Mutating an antibody Fv against NusB from Candidatus Hepatoplasma crinochetorum

Target, the transcription antitermination protein NusB (possibly one domain of it): MNAKFDYSDRKKMIYFFYKQFLLEQIEEKMIEDLHQNFSEYHFSEQEEKEVLKIINNFSELKLKIKKVLPSDWKWERINNLEKSILIYTAAEMIIFKQKKAIAIDNAIKYAKKYCDLKTYRLLNLILDKIEI

Starting antibody Fv, VH then VL, each chain numbered sequentially: VH: QVQLQQSDAELVKPGASVKISCKASGYTFTSNNMHWVKQKPEQGLEWIGYISPKDGYTKYNEKFKGKATLTADKSSSTAYMQLNSLTSEDSAVYFCKMYIEGYWGQGTTLTVSS VL: DIVMTQSQKFMSTSLGNRVSVTCKASQNILKLLAWFQQKPGQSPKTLIYSASKRHSGVPDRFTGSGSGTDFTLTINNVQSEDLAEYFCQQYYGSSQTFGGGTKLEIK

In silico complex, binder last:
């Protein structure tokens, strides 16, 4: 199954993981939420498969992001929207094999629209350092 | 107390359509998907699909596309399943159910007989 | 679709015994598995969800175990009211699928 990488799909994915971080869900609860009745957005069968792949690799994605955080940063201090953008963009690069430059550009476009200036600069710094 | 009350048993002729209801009470109807399951004694349980009562979104098992149509009425907290072009293969007990931790309806027996 | 296999269709036991009903998934489903009990003439009743968590009101003698692909429902101290068919169900995938069921008879 081919993954979708257009802007509308990214918005749904980022909101989904934002909710999971906000509610501090463990992976099994994320899957239950994916299927039970997510009230704001409905995922296609293909999108559900993509979300499942991200959830199945959640710990590895998180570890790869943590490895490249600035030395005085803790994961717990990153806000939930930033965490969501980082997780999804890391998944684009690592799981879905999107070119790094394209995945980062997409993340920055999203951040410029919905986040302040500090956020997009932080995301760029972190995402550029992620090892594939 | 969460309760899913289904409509009474149906006896119908081949080629007809039937509409089975599932009235929900004891929870916010629009906060959960309503699932439908078919049971035949020798074939076990088959998932038909679900409806999101909030906005009418549906998802179907491919086997039941064209056979089943799921709808919901928010004002009466009732989900419906219509089965079309009935054959003897559609004779079964049909259940509505909430997702995993949810409750099952009591079942509606459908008999398709010439 | 994720295929759920209950290899034993029928099992017999005596009151007070311990029985195990098994279920195998065709792929890793983590712990996203439920067990249902269906007594003759009744609708299914949830026993276990998340592979091992008992649903409200389910006696302690029902236990679930396993993860990944291999799952077990264990009934300790079997009672006469445990005469039923037992189904597993996965909810990892977007489509739900059920095992074929295991009928438990009490001698």
């Amino acid at each position: 199954m081919n993954a979708k990488f257009d802007y509308s799909d990214r918005k749904k994915m980022i909101y989904f993981f934002y909710k999971q971080f906000l509610l501090e869900q463990i992976e099994e609860k994320m899957i239950e939420d994916l299927h039970q009745n997510f009230s704001e957005y409905h995922f296609s069968e293909q999108e559900e498969k993509e979300v499942l792949k991200i959830i199945n690799n959640f710990s590895e994605l998180k570890l790869k992001i943590k490895k490249v955080l600035p030395s005085d940063w803790k994961w717990e201090r990153i806000n939930n929207l930033e965490k969501s953008i980082l997780i999804y963009t890391a998944a684009e690069m690592i799981i879905f094999k999107q070119k790094k430059a394209i995945a980062i550009d997409n993340a920055i476009k999203y951040a410029k629209k919905y986040c302040d200036l500090k956020t997009y600069r932080l995301l760029n710094l972190i995402l550029d350092k992620i090892e594939i | 107390q969460v309760q899913l009350q289904q409509s009474d048993a149906e006896l119908v002729k081949p080629g007809a359509s039937v509409k089975i209801s599932c009235k929900a009470s004891g929870y916010t109807f629009t906060s959960n998907n309503m699932h439908w399951v078919k049971q035949k004694p020798e074939q076990g349980l088959e998932w038909i699909g679900y409806i999101s009562p909030k906005d009418g979104y549906t998802k179907y098992n491919e086997k039941f596309k064209g056979k089943a149509t799921l709808t919901a009425d928010k004002s009466s907290s009732t989900a419906y399943m219509q089965l079309n072009s009935l054959t003897s293969e559609d004779s079964a007990v049909y259940f509505c159910k909430m997702y995993i931790e949810g409750y099952w309806g009591q079942g509606t027996t459908l008999t398709v007989s010439s | 679709d994720i295929v759920m296999t209950q290899s034993q269709k029928f099992m017999s036991t005596s009151l007070g015994n311990r029985v195990s009903v098994t279920c195998k998934a065709s792929q890793n489903i983590l712990k996203l598995l439920a067990w249902f009990q269906q007594k003759p003439g009744q609708s299914p009743k949830t026993l276990i969800y998340s592979a091992s968590k008992r649903h409200s009101g389910v006696p302690d003698r029902f236990t679930g175990s396993g993860s990944g692909t291999d799952f077990t429902l264990t009934i300790n101290n079997v009672q006469s009211e445990d005469l039923a068919e037992y189904f597993c169900q996965q909810y990892y995938g977007s489509s739900q699928t059920f095992g074929g069921g295991t009928k438990l008879e009490i001698k």

Every structure and every effect on binding described here is computed by a prediction model, not measured in a laboratory.

1. The first mutant carries Y99T in CDR-H3 of VH. Applied to this binder, the mutation is predicted to be neutral for binding, so the starting design remains the reference, meaning the best design so far. In the reference, VH Tyr99 lies against Glu32, His35 and Gln36 of the target. Thr99 only grazes Gln36, and VH Lys54 also loses its hydrogen bond to target Ser39. These contacts alone would suggest a loss, and they don't explain why the prediction shows none.

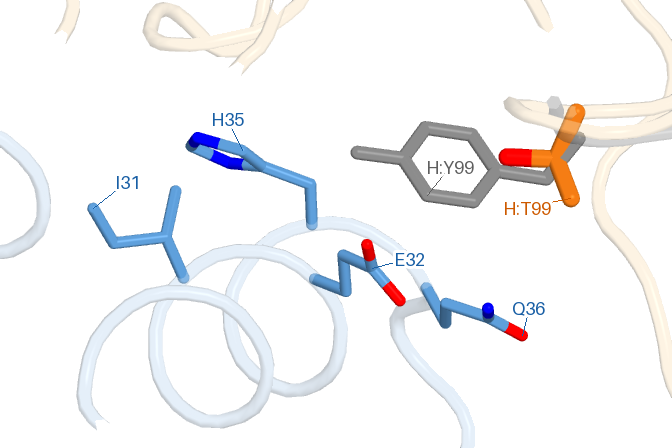
VH Y99T near target residues Ile31, Glu32, His35 and Gln36, with the old side chain in gray, the new one in orange and the target in blue. Throughout, dashed lines are the polar contacts of just the one model drawn; the text follows the consensus of the predictions, so the two can differ.

2. The next mutant changes the same VH residue to serine, Y99S. Relative to the reference, predicted binding deteriorates, and the reference stays. The model finds no pose it trusts for this mutant, so there are no new contacts to read, and the tyrosine's contacts with Glu32, His35 and Gln36 have no dependable replacement. Size is a possible factor: serine lacks even the methyl group that threonine keeps at this position.

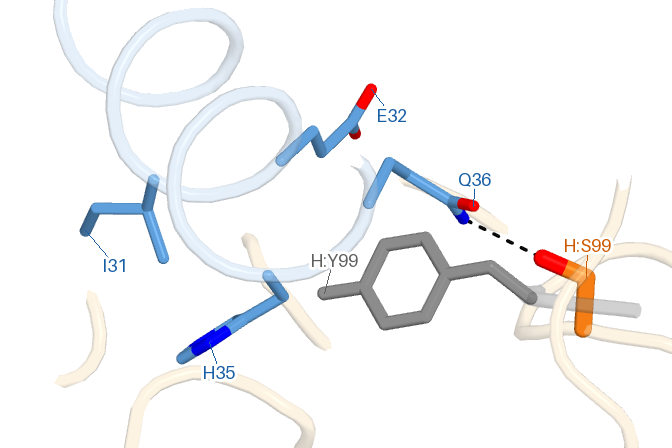
VH Y99S near target residues Ile31, Glu32, His35 and Gln36.

3. This mutant carries Y92N in CDR-L3 of VL. The model output is strongly impaired binding to the target, and the reference is kept. VL Tyr92 is a busy residue in the reference: it rests on target Ile31, Leu52 and Asn56, hydrogen-bonds to Asn56, and uses its backbone to hydrogen-bond to His35. With Asn92 the model settles on no reliable pose. Asparagine is probably too small and too polar to cover Ile31 and Leu52 as the aromatic ring does.

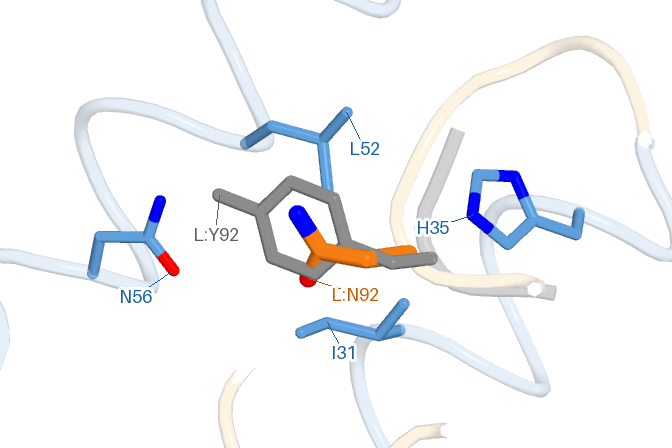
VL Y92N near target residues Ile31, His35, Leu52 and Asn56.

4. Two mutations arrive together here: S31T in CDR-H1 of VH and L30Q in CDR-L1 of VL. Computationally, the double mutant binds comparably to the reference, which doesn't change. VH residue 31 moves from a light touch on target Asn37 to one on Phe38. VL Leu30 sits loosely near Glu28, Ile31 and Asn56, while Gln30 hydrogen-bonds to Asn56. VL Ser50 gains a hydrogen bond to Glu28, but VH Asn33 loses one to the backbone of His35 and VH Lys54 loses one to Ser39. The polar gains and losses may roughly cancel, though the pair can't be separated.

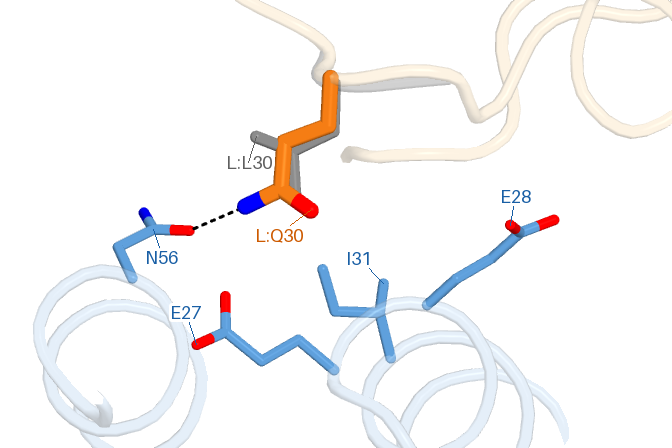
VL L30Q near target residues Glu27, Glu28, Ile31 and Asn56.

5. The mutation here is L32N in CDR-L1 of VL. It is predicted to be neutral for binding the target, and the reference stays as it is. VL Leu32 rests on Glu28, Ile31 and Glu32 of the target. Asn32 still lies against Glu28 and Ile31, gives up Glu32, and adds a hydrogen bond from its side chain to the backbone of Glu28. The neighboring VL Leu30 also settles onto Ile31. The new polar bond may make up for the lost hydrophobic surface.

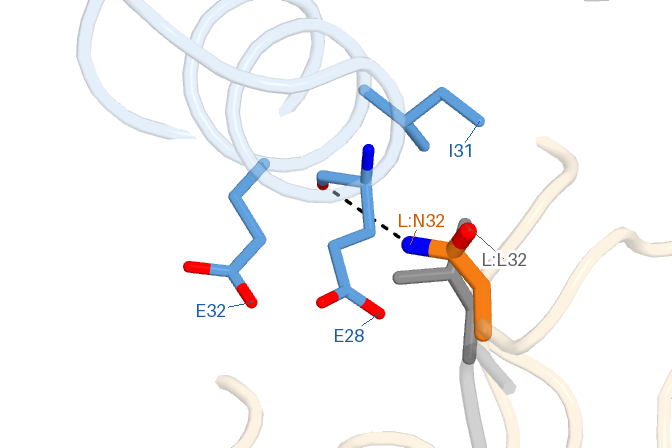
VL L32N near target residues Glu28, Ile31 and Glu32.

6. This mutant carries N33D in CDR-H1 of VH. Relative to the reference, predicted binding deteriorates sharply, and the mutation is not carried forward. The side chain of VH Asn33 hydrogen-bonds to the backbone of target His35 and Gln36 and also lies against Gln36. With Asp33 the model gives no pose worth trusting. The two side chains are nearly the same size, so the likely culprit is the swap of a neutral amide for a negative charge.

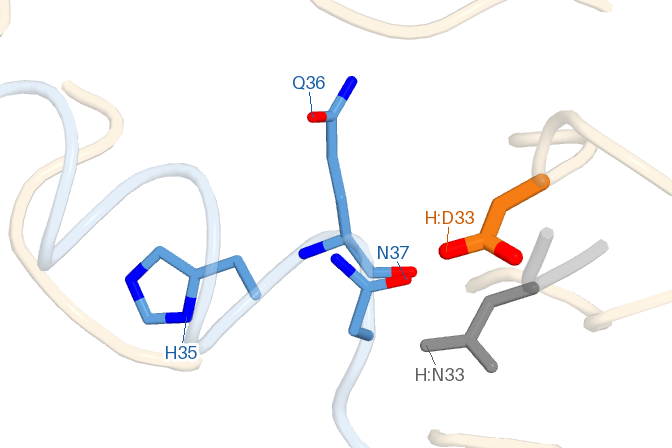
VH N33D near target residues His35, Gln36 and Asn37.

7. Here VH takes two mutations, N32D in CDR-H1 and D55E in CDR-H2. The model output is impaired binding to the target, and the reference holds. VH Asn32 hydrogen-bonds to target Gln36, whereas Asp32 merely brushes it. VH Asp55 contacts and hydrogen-bonds to His42, but Glu55 does both with Ser39 instead. The backbone of VH Ser31 gains a hydrogen bond to Gln36, and VH Lys54 loses its bond to Ser39. Glutamate's extra length may account for the change of partner at position 55, but the drop can't be assigned to either mutation.

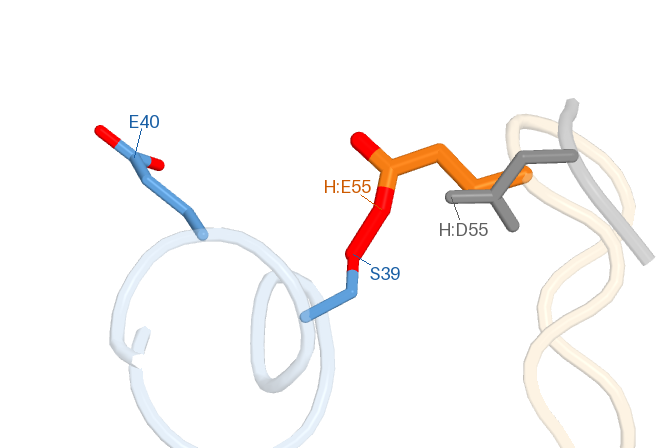
VH D55E near target residues Ser39 and Glu40, with the old binder laid onto the new pose.

8. The mutation is Q96E in CDR-L3 of VL. Computationally, this mutant binds comparably to the reference, which stays in place. Neither VL Gln96 nor Glu96 makes a lasting contact with the target, and no other contact is seen to change. Even a new negative charge probably matters little at a position this far from the target's surface.

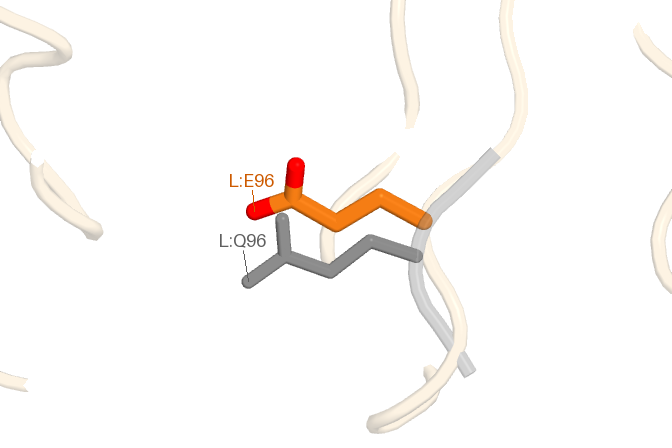
VL Q96E, with no target residue close enough to be drawn.

9. This mutant combines Y50T in CDR-H2 with Y99F in CDR-H3, both in VH. Together they are predicted to be strongly beneficial for binding the target, and the double mutant becomes the new reference. The whole pose shifts. VH Tyr50 had no settled contact, but Thr50 now rests on target Phe38, joined there by VH Asn33 and Ser52. Ser52 also hydrogen-bonds to Ser39. Phe99 keeps Gln36 but not Glu32 or His35. Three hydrogen bonds disappear: VH Asn33 to the backbone of His35, Lys54 to Ser39, and Asp55 to His42. Better burial of the aromatic Phe38 is a plausible source of the gain, but the two mutations can't be credited separately.

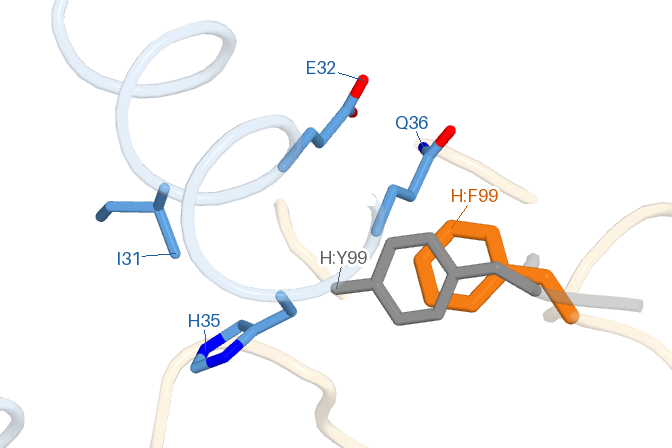
VH Y99F near target residues Ile31, Glu32, His35 and Gln36.

10. The new reference now receives D55Q in CDR-H2 of VH and Y91N in CDR-L3 of VL. Relative to it, predicted binding deteriorates badly, and neither mutation is kept. VH Asp55 hydrogen-bonds to target Ser39 in this reference, and Gln55 does the same. VL Tyr91 lightly touches Ile31, Glu32 and His35, and Asn91 loses only Glu32. VH Ile100 gains contact with Gln36, while VL Lys31 loses a backbone hydrogen bond to Glu28. Such modest changes don't explain so large a drop, and nothing here shows which mutation is responsible.

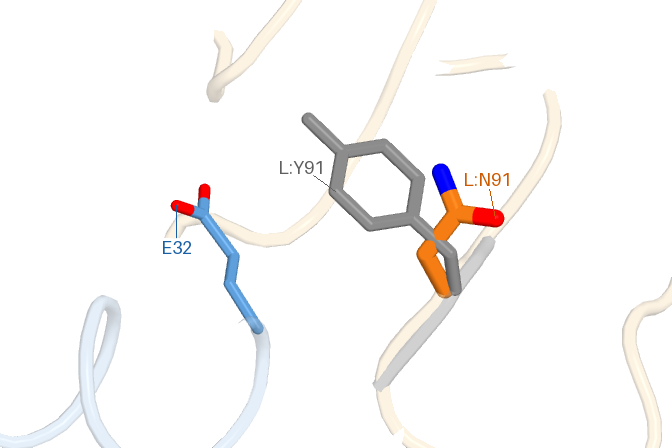
VL Y91N near target residue Glu32.

11. The mutation is Y91L in CDR-L3 of VL. The model output is essentially unaltered binding to the target, so the reference remains. Like the tyrosine, VL Leu91 touches Ile31 and His35 only lightly, and it no longer reaches Glu32. Elsewhere, VH Phe99 comes away from Gln36, and VL Lys31 loses both its contact with Glu28 and its backbone hydrogen bond there. Leucine is still hydrophobic, which may help it stand in for tyrosine beside Ile31.

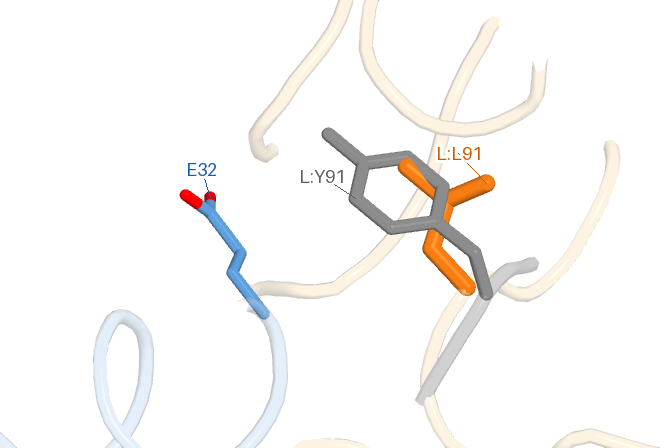
VL Y91L near target residue Glu32.

12. This mutant carries G93Y in CDR-L3 of VL. Computationally, it binds favorably compared with the reference and takes its place. VL Gly93 offers only a backbone hydrogen bond to target His35. Tyr93 instead lays its side chain on Lys49 and Leu52, and the backbone of VL Tyr91 takes over the bond to His35. The backbone of VL Ser94 also gains a hydrogen bond to Glu48. In exchange, VL Leu30 and Lys31 each lose a contact with Glu28, and Leu32 loses Glu32. The likely benefit is added surface, since glycine has no side chain to offer.

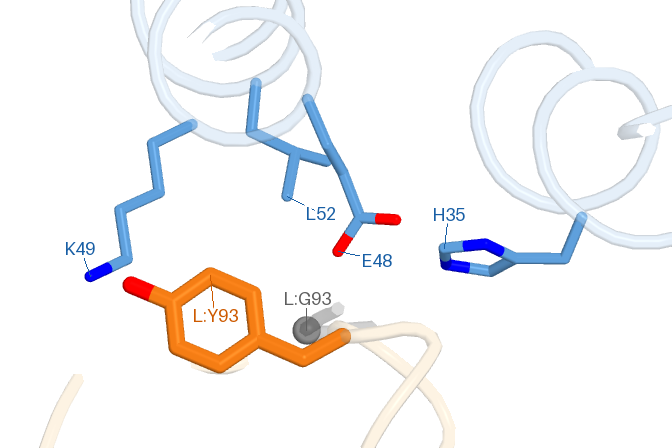
VL G93Y near target residues His35, Glu48, Lys49 and Leu52.

13. The mutation is H55Q in CDR-L2 of VL. It is predicted to be neutral for binding the target, and the reference carries on unchanged. Neither VL His55 nor Gln55 makes a lasting contact with the target, and the rest of the interface reads the same. With no target partner to gain or lose, a neutral result is unsurprising.

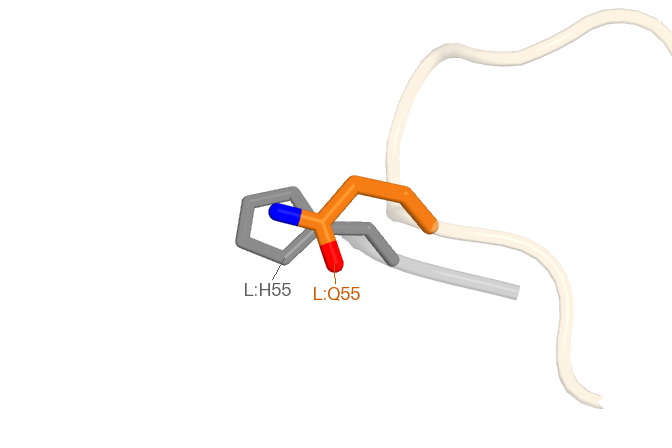
VL H55Q, with no target residue close enough to be drawn.

14. This mutant carries L32F in CDR-L1 of VL. Relative to the reference, predicted binding persists unchanged, and the mutation is not adopted. VL Leu32 and Phe32 both rest on target Glu28 and Ile31. The one recorded loss is elsewhere, where VH Phe99 drops its contact with Gln36. The larger aromatic ring finds no additional partner, which may be why its bulk brings no gain.

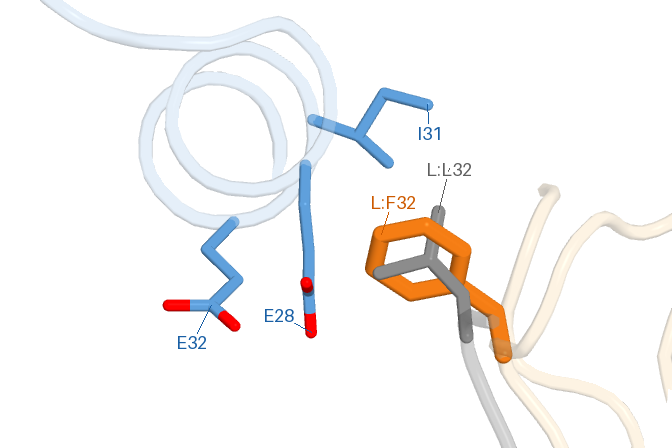
VL L32F near target residues Glu28, Ile31 and Glu32.

15. The same VL residue now shrinks, with L32A. The model output is improved binding to the target, and this mutant becomes the reference. Ala32 keeps contact with target Ile31 but gives up Glu28. Around it, VH Phe99 gains contact with Glu32, and the backbone of VL Asn28 forms a hydrogen bond to Asn56. The smaller side chain may leave room for its neighbors to settle better against the target.

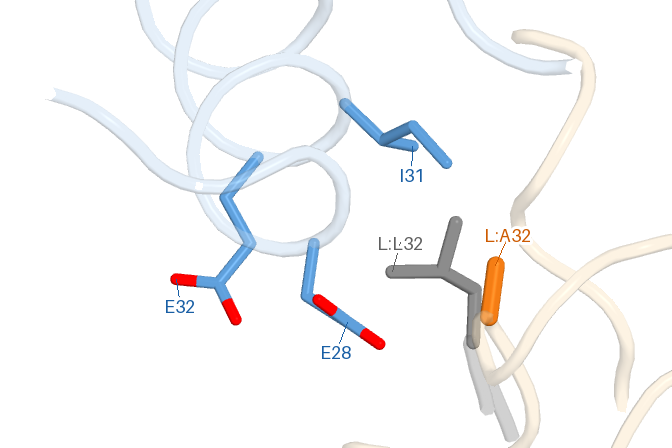
VL L32A near target residues Glu28, Ile31 and Glu32.

The best design overall is this last mutant, which carries Y50T/Y99F in VH and L32A/G93Y in VL. Its binding is predicted to be far better than that of the starting Fv.

Final design, VH then VL: VH: QVQLQQSDAELVKPGASVKISCKASGYTFTSNNMHWVKQKPEQGLEWIGTISPKDGYTKYNEKFKGKATLTADKSSSTAYMQLNSLTSEDSAVYFCKMFIEGYWGQGTTLTVSS VL: DIVMTQSQKFMSTSLGNRVSVTCKASQNILKALAWFQQKPGQSPKTLIYSASKRHSGVPDRFTGSGSGTDFTLTINNVQSEDLAEYFCQQYYYSSQTFGGGTKLEIK

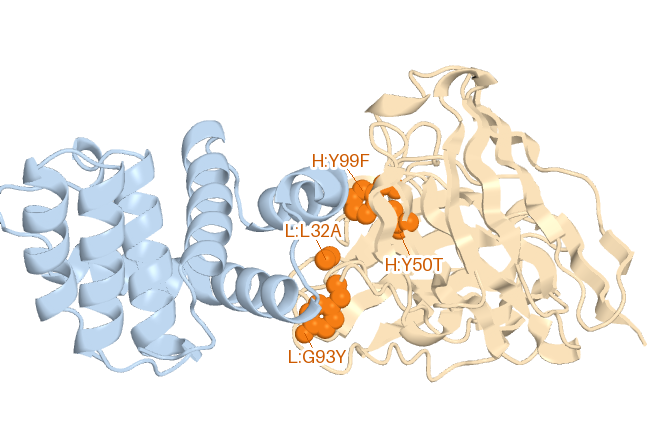
The whole final complex, with the target in pale blue, the binder in pale orange and the side chains that differ from the start as orange spheres.

What this target wants from a binder

The predictions favor a VH that surrounds target Phe38 with small polar side chains. In the final model Asn33, Thr50 and Ser52 all touch it, with Tyr57 and Lys59 alongside. Asn33 should stay neutral, since aspartate there is predicted to be very damaging. Lys59 is worth keeping for its salt bridge with Glu48, although no mutant tests it. At VH 99, phenylalanine belongs to the best design, but it arrived with Y50T. Threonine was tolerated in the original pose, and serine was not.

In VL, the predictions favor tyrosine at 92, over Ile31 and Leu52, and tyrosine at 93, over Lys49 and Leu52. Position 32 accepts several side chains, with small alanine the only one predicted to help. Position 91 tolerates leucine. VL 55 and 96 make no lasting contact and appear to offer little leverage.

As for what to avoid, extra negative charge near the target's Glu28, Glu32 and Glu48 is a reasonable worry. VH Glu101 already sits close to Glu32, though it is untested. Changes at VH Asp55 also call for caution: glutamate and glutamine both appeared in weaker double mutants, so their own effects remain unknown.